# Recognizing a charged surface on a bacterial adenine DNA glycosylase

This site on a bacterial adenine DNA glycosylase posed a problem of mixed chemistry. Its helices and loops presented several arginines among acidic, polar and a few nonpolar residues. A binder had to repay the cost of stripping water from these groups, and here the candidate was a 73-residue minibinder. All structures and effects on binding were computed, and none was tested experimentally.

Target sequence: MSRRETLHACYDALLAAHGHRAWWPARTPFEVCVGAVLTQNTSWKGVEKAIENLDAAGALAPRVLRSLDPARVEALIRPAGHFRVKTRRLANLLEYLDAACGFDFDALAARPMDAVRGELLEVKGVGPETADCILCYALGMPSFVVDAYTRRILSRHGLVPEDIDYHELRDYFMDVLDPDTALFNDFHAQLVRVGNLYCKARSPRCDVCPLSFMR

Starting binder: RKTAEEILKEWLKRQNGEIIAHFDNGIIIKSKDKGIQIWTIFEILEELKDEYSEEQLDELAELLEELEEELSQ

This is the structural model for those sequences.
Amino acid sequence: MSRRETLHACYDALLAAHGHRAWWPARTPFEVCVGAVLTQNTSWKGVEKAIENLDAAGALAPRVLRSLDPARVEALIRPAGHFRVKTRRLANLLEYLDAACGFDFDALAARPMDAVRGELLEVKGVGPETADCILCYALGMPSFVVDAYTRRILSRHGLVPEDIDYHELRDYFMDVLDPDTALFNDFHAQLVRVGNLYCKARSPRCDVCPLSFMR
Amino acid sequence: RKTAEEILKEWLKRQNGEIIAHFDNGIIIKSKDKGIQIWTIFEILEELKDEYSEEQLDELAELLEELEEELSQ
Repeated sequence: MSRRETLHACYDALLAAHGHRAWWPARTPFEVCVGAVLTQNTSWKGVEKAIENLDAAGALAPRVLRSLDPARVEALIRPAGHFRVKTRRLANLLEYLDAACGFDFDALAARPMDAVRGELLEVKGVGPETADCILCYALGMPSFVVDAYTRRILSRHGLVPEDIDYHELRDYFMDVLDPDTALFNDFHAQLVRVGNLYCKARSPRCDVCPLSFMR
Repeated sequence: RKTAEEILKEWLKRQNGEIIAHFDNGIIIKSKDKGIQIWTIFEILEELKDEYSEEQLDELAELLEELEEELSQ
């Protein structure tokens, strides 16, 4: 099968097994941006609680969050873990968003994807995965998000080398898939679920994995 | 009180392995008895969550992220 056919068969199997993931039920692009930082190296349950705390404090508003004392932000986001470094990363991201668009996400989304991506990658605490999450989930741009789960799944199936560069792994999808933000959104979320439930770092559960047909 | 480096060294010893690559939010190790393993930072921290303080695990996460930056040059 061609790469395109293989990736579509992969997605179709995941969709059949799980349905659409609805991975990010955020209400605003700003909430997505905050969540993209908070989800770094933590469970989604912790992120949900941190977002709930911010919302209850009225701090899911960009200028309110920017105005809060760092100690207050740390207390609100504590459930997401690593809250001191994440507070600094949020501050850096908020500084960028204010400078780039004054928190007008429609204006930011109208800019060329590669230009916005280049700017996001220069924000301290925003790596390629977080940048692509913001592009795809907050700005509705067709940027494919990859991560360690994507790497592990694809390398175990012999599709890519284990040490493939992030940008090459992203291009593995984007070189052959039509630019479709809804597909990219759901496909990434499906791969995260596979990595969490089946394709584990140690002792993978291949006998029950939806992708076992690809072995 | 163990440093992040000491914690990482002990964890690698448990895996019978060594780090051979870093990437965004994860590492690749080569285990003498289990072959190539790809770990997210989150998975490593979850294995260690009952053994070390929240502060020690935060320092470990920062160490692992810094190794990725050094290797991406």

Each design was made from, and compared with, the best one so far, called the parent sequence. Mutations always refer to the binder.

## p.Gln15Met

When p.Gln15Met was introduced, predicted binding held about steady. In the binder's first helix, Gln15 had hydrogen-bonded to target Arg202, whereas methionine rested against that residue. The two contacts appeared roughly interchangeable, and glutamine was retained.

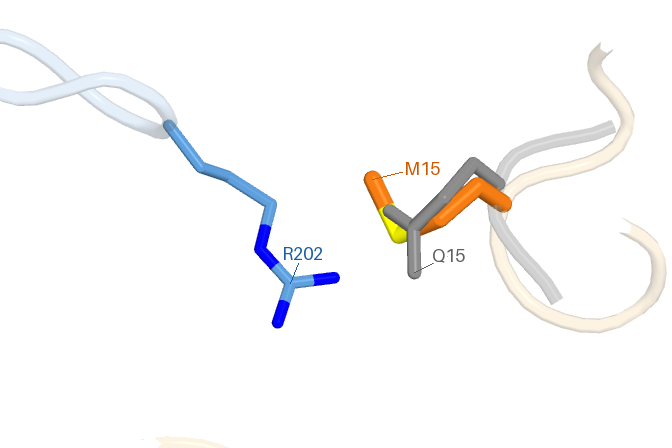
The p.Gln15Met mutation beside target Arg202, with the old side chain gray, the new one orange and the target blue. These views use one predicted model apiece and draw its polar contacts as dashes; some don't hold up in repeat predictions, and the text doesn't count them.

## p.Gln15Lys/p.Gln37Arg

The modeled interaction of p.Gln15Lys/p.Gln37Arg was far weaker than the parent sequence's. Gln15 had bonded to target Arg202, while Gln37, in the third strand, had grazed target Ala201 and Arg202. The variant could not be placed reliably. Added positive charge near arginine was a plausible cause, though neither mutation could be blamed individually. Both were dropped.

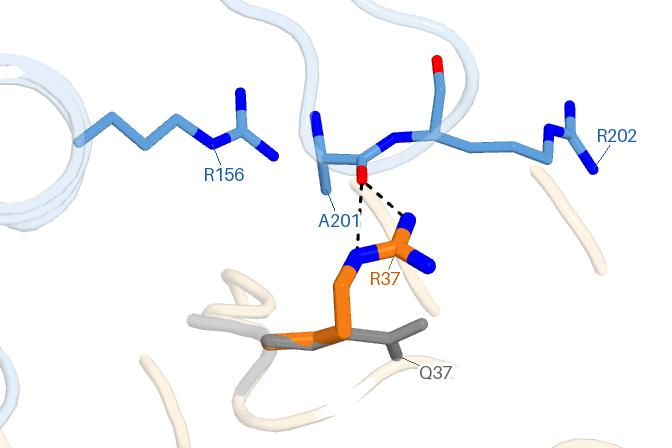
The p.Gln37Arg mutation with target Arg156, Ala201 and Arg202.

## p.Ile38Val

The p.Ile38Val change hurt predicted binding and was discarded. Like isoleucine, valine at this third-strand position lay against target Arg151, Arg152 and Glu162 and made a backbone hydrogen bond to Arg152. Farther away, binder Glu54 lost its salt bridge to target Arg78, and binder Asp58 its hydrogen bonds to target His82. The shorter side chain may have altered how the whole binder sat.

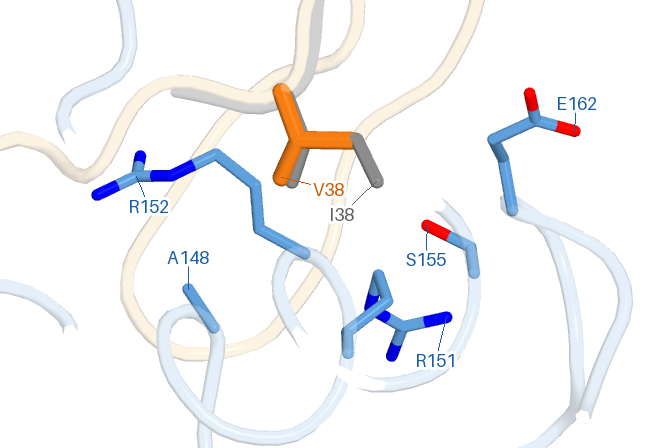
The p.Ile38Val mutation near target Arg151, Arg152 and Glu162.

## p.Phe23Ile

For p.Phe23Ile, binding was expected to be stronger, and this design became the parent sequence. Phe23, in the first strand, had touched target Ala148 and Arg151; isoleucine kept only Arg151. Binder Thr40 also left Ala148, but binder Asn25 gained a hydrogen bond to target Asn41. A compact, β-branched side chain may have suited the strand and let the adjoining loop settle.

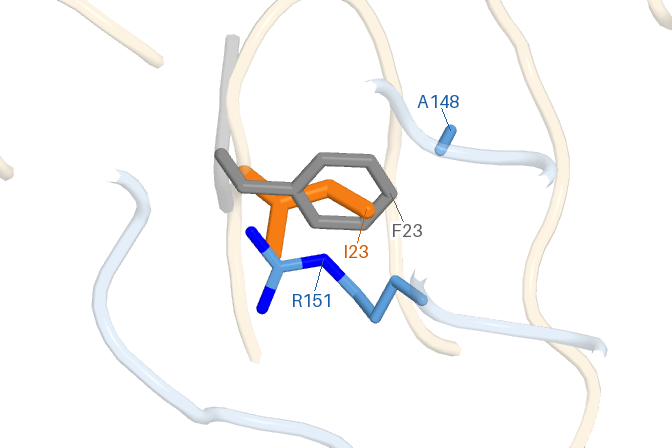
The p.Phe23Ile mutation with target Ala148 and Arg151.

## p.Lys34Glu

With p.Lys34Glu introduced, computed binding stayed about level. The loop lysine had made no lasting target contact. Glutamate leaned on target Arg202 but formed no salt bridge despite the complementary charge, and it was not adopted.

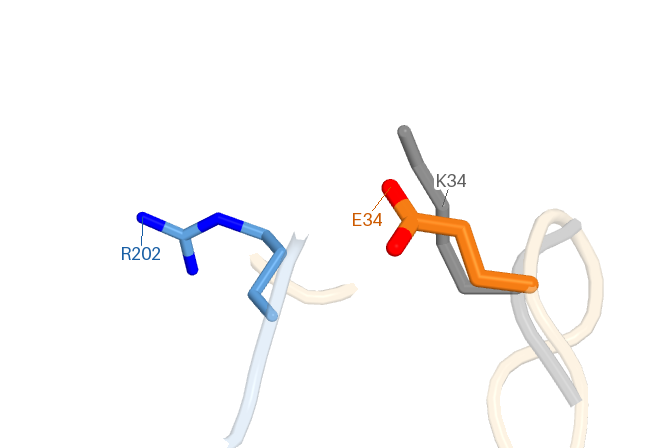
The p.Lys34Glu mutation beside target Arg202.

## p.Glu66Lys

The p.Glu66Lys variant roughly kept the predicted strength of the parent sequence. Neither side chain at this third-helix position engaged the target consistently, which probably explained why charge reversal mattered so little. Glutamate stayed.

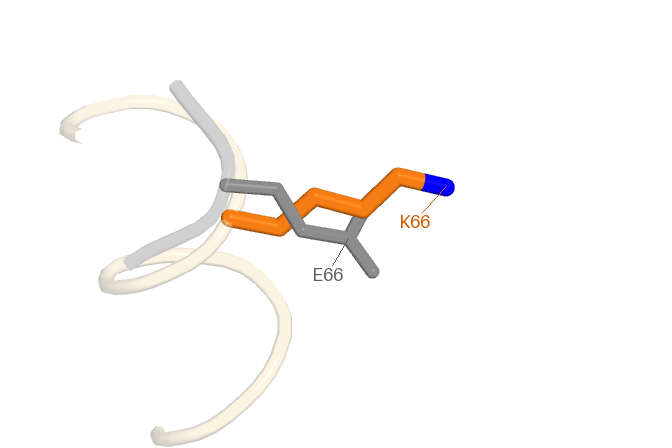
The p.Glu66Lys mutation, with no target residue near enough to draw.

## p.Ala21Met/p.Asp24Pro

The p.Ala21Met/p.Asp24Pro change helped modeled binding, and both mutations entered the parent sequence. Ala21, in the first strand, had lacked a stable contact; methionine reached target Asp163, which binder Ile28 ceased to touch. In the following loop, proline only brushed target Pro128, Arg151 and Tyr166, much as aspartate had, and skimmed Glu129 in place of Ala148. Methionine's reach or a stiffer, less acidic loop could have helped, but their contributions were not separated.

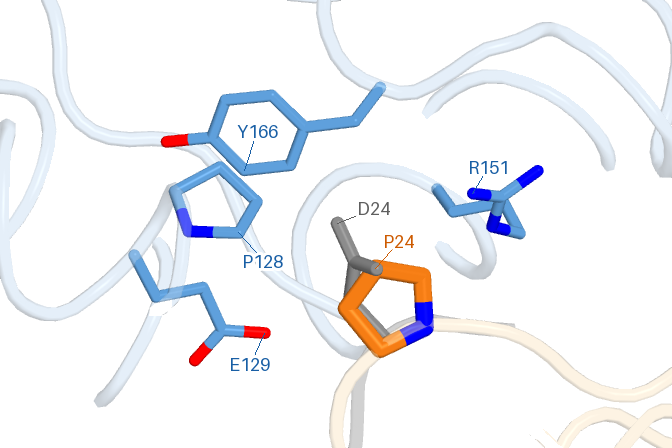
The p.Asp24Pro mutation with target Pro128, Glu129, Arg151 and Tyr166.

## p.Ile23Leu

For p.Ile23Leu, expected binding was far weaker, so isoleucine remained. Both isomers lay against target Arg151, leaving the loss unexplained by contacts. Leucine generally favors strands less than isoleucine or phenylalanine does, so backbone preference or side-chain shape may have mattered more than hydrophobicity.

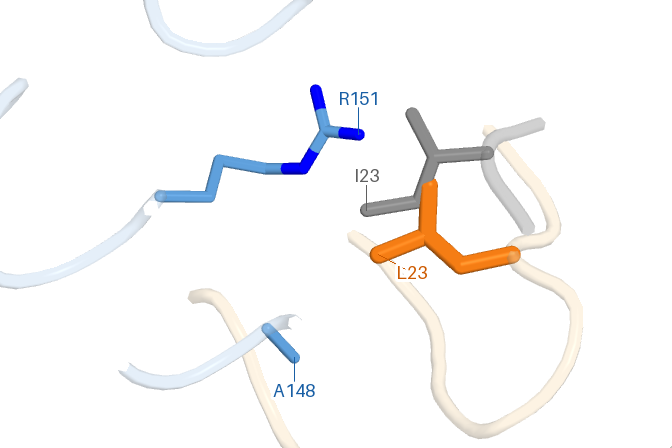
The p.Ile23Leu mutation with target Ala148 and Arg151.

## p.Met21Asn/p.Thr40Glu

When p.Met21Asn/p.Thr40Glu was introduced, predicted binding declined sharply, and the pair was rejected. Met21 had rested on target Asp163, and Thr40, in the third strand, on target Tyr149. The variant had no dependable binding geometry. Shortening the first side chain or burying a charge at the second could have been responsible.

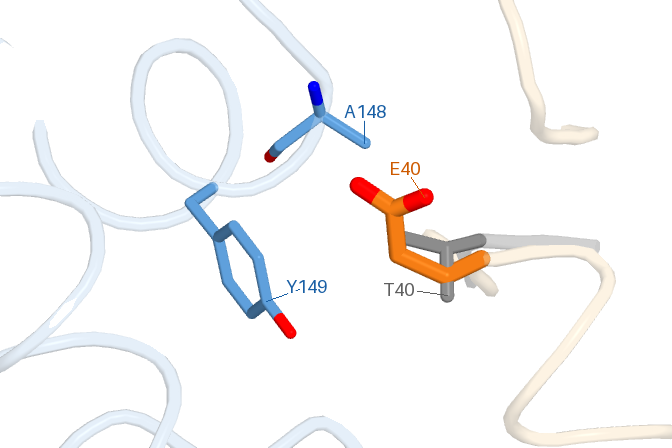
The p.Thr40Glu mutation with target Ala148 and Tyr149.

## p.Phe42Glu

The computed interaction of p.Phe42Glu lost much of the parent sequence's strength. In the binder's second helix, Phe42 had covered target Asn41, Thr42 and Ser43. Glutamate touched only the latter two, and binder Asn25 lost its hydrogen bond to Asn41. This polar loop apparently preferred a broad ring to a carboxylate that was costly to dehydrate. Phenylalanine was kept.

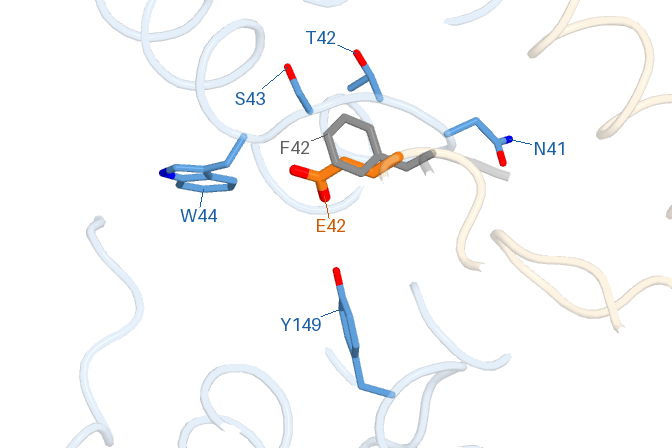
The p.Phe42Glu mutation near target Asn41, Thr42 and Ser43.

## p.Leu45Ile

The p.Leu45Ile change was essentially neutral for predicted binding and was not carried forward. Leu45, also in the second helix, had made glancing contact with target Asn41 and His82, while isoleucine made none that persisted. So marginal a contact seemed dispensable.

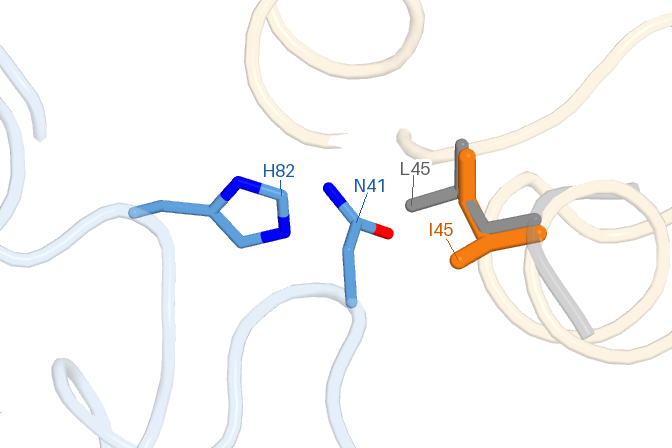
The p.Leu45Ile mutation with target Asn41 and His82.

## p.Lys30Glu/p.Lys34Glu

For p.Lys30Glu/p.Lys34Glu, binding was expected to be on par with the parent sequence, which stood unchanged. Neither lysine had held the target, nor did Glu30 in the second strand. Glu34 now hydrogen-bonded to the backbone and side chain of target Ser203. Such peripheral bonds may merely have replaced bonds to water.

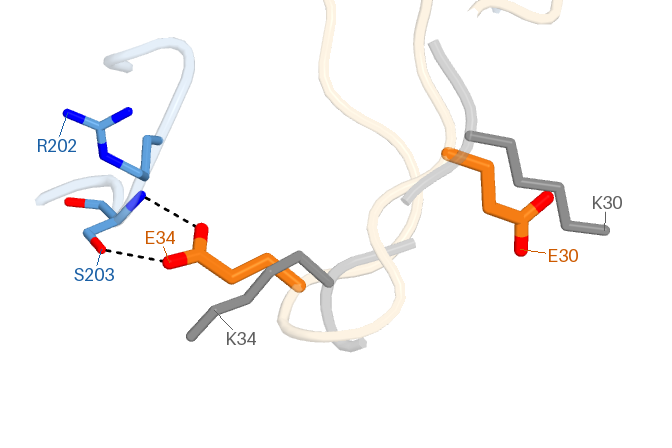
The p.Lys30Glu/p.Lys34Glu mutations with target Arg202 and Ser203.

## p.Ile38Ser

Introducing p.Ile38Ser greatly reduced modeled binding, and isoleucine was retained. Serine preserved the backbone bond to target Arg152 and added a side-chain hydrogen bond to it, but surrendered the packing against Arg151, Arg152 and Glu162. Binder Phe42 left target Asn41, and binder Asp58 lost a hydrogen bond to target His82, although binder Ala61 now touched that histidine. The order isoleucine, valine, serine suggested a need for nonpolar bulk against the hydrocarbon stems of the charged side chains.

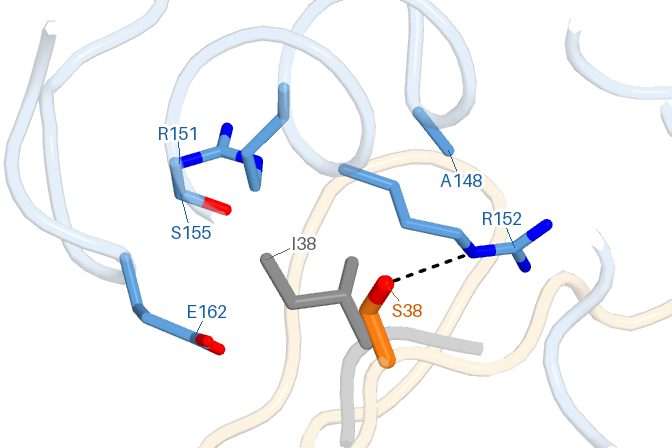
The p.Ile38Ser mutation near target Arg151, Arg152 and Glu162.

## p.Gln37Lys

The predicted interaction of p.Gln37Lys was far weaker, and the mutation was set aside. Neutral glutamine had only skirted target Ala201 and Arg202, whereas lysine brought a positive charge close to target Arg156. Repulsion was the likely cause, consistent with the earlier design carrying Arg37.

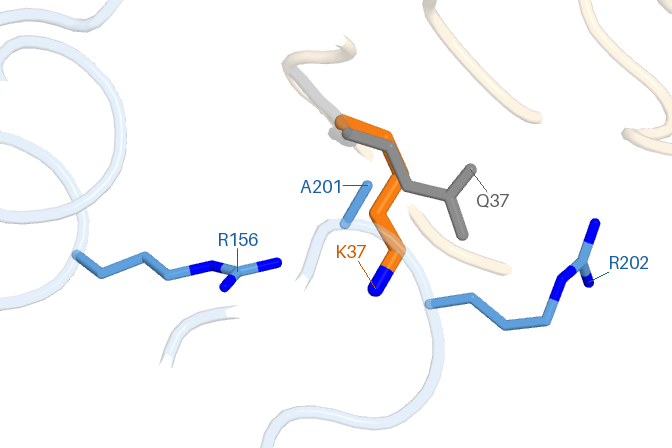
The p.Gln37Lys mutation with target Arg156, Ala201 and Arg202.

## p.Glu43Ser

The p.Glu43Ser change severely hurt computed binding and was not kept. Glu43, in the binder's second helix, had formed a salt bridge with target Arg152. Serine lacked both the charge and the reach, and no trustworthy placement emerged, suggesting that this ion pair anchored the binder.

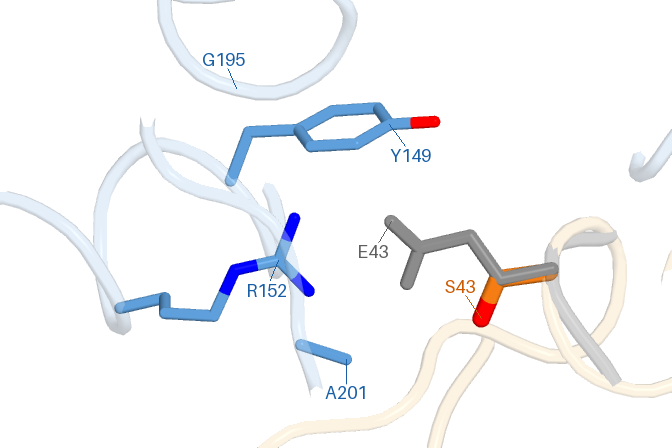
The p.Glu43Ser mutation, laid onto the parent sequence's pose, with target Tyr149, Arg152, Gly195 and Ala201.

## The resulting complex

The best design overall carried p.Ala21Met/p.Phe23Ile/p.Asp24Pro. It was predicted to bind far better than the starting binder, with a confidently modeled interface.

Final binder: RKTAEEILKEWLKRQNGEIIMHIPNGIIIKSKDKGIQIWTIFEILEELKDEYSEEQLDELAELLEELEEELSQ

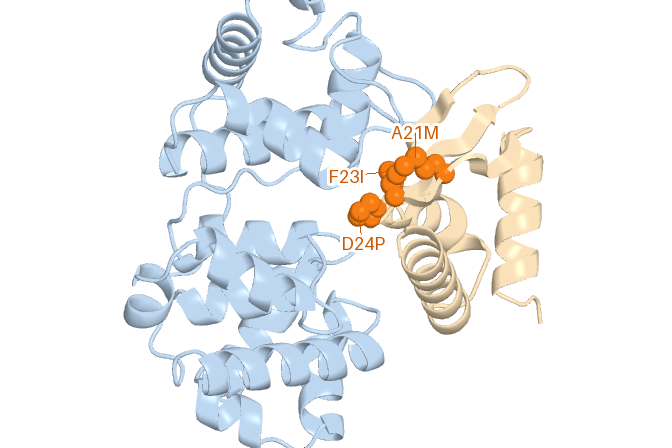
The whole final complex, with the target pale blue, the binder pale orange and side chains that differ from the start as orange spheres.

## What the site asked of a binder

The predictions favored nonpolar packing combined with well-placed acids. Binder Ile38 lay across target Arg151, Arg152 and Glu162, binder Ile23 met Arg151, and binder Phe42 covered the target loop from Asn41 to Ser43. Binder Glu43 paired with target Arg152, and Met21 and Pro24 were favored as a pair.

Other contacts persisted but were never probed individually: binder Trp39 and Glu47 with target Arg202, binder Thr40 with target Tyr149, binder Asp58 with target His82, and binder Glu65 with target Asn41 and Arg89.

The models disfavored positive charge at binder position 37, leucine at 23, smaller residues at 38, glutamate at 42 and serine at 43. They tolerated methionine at 15 and the mutations tried at 30, 34, 45 and 66, where new contacts, if any, brought no clear predicted gain.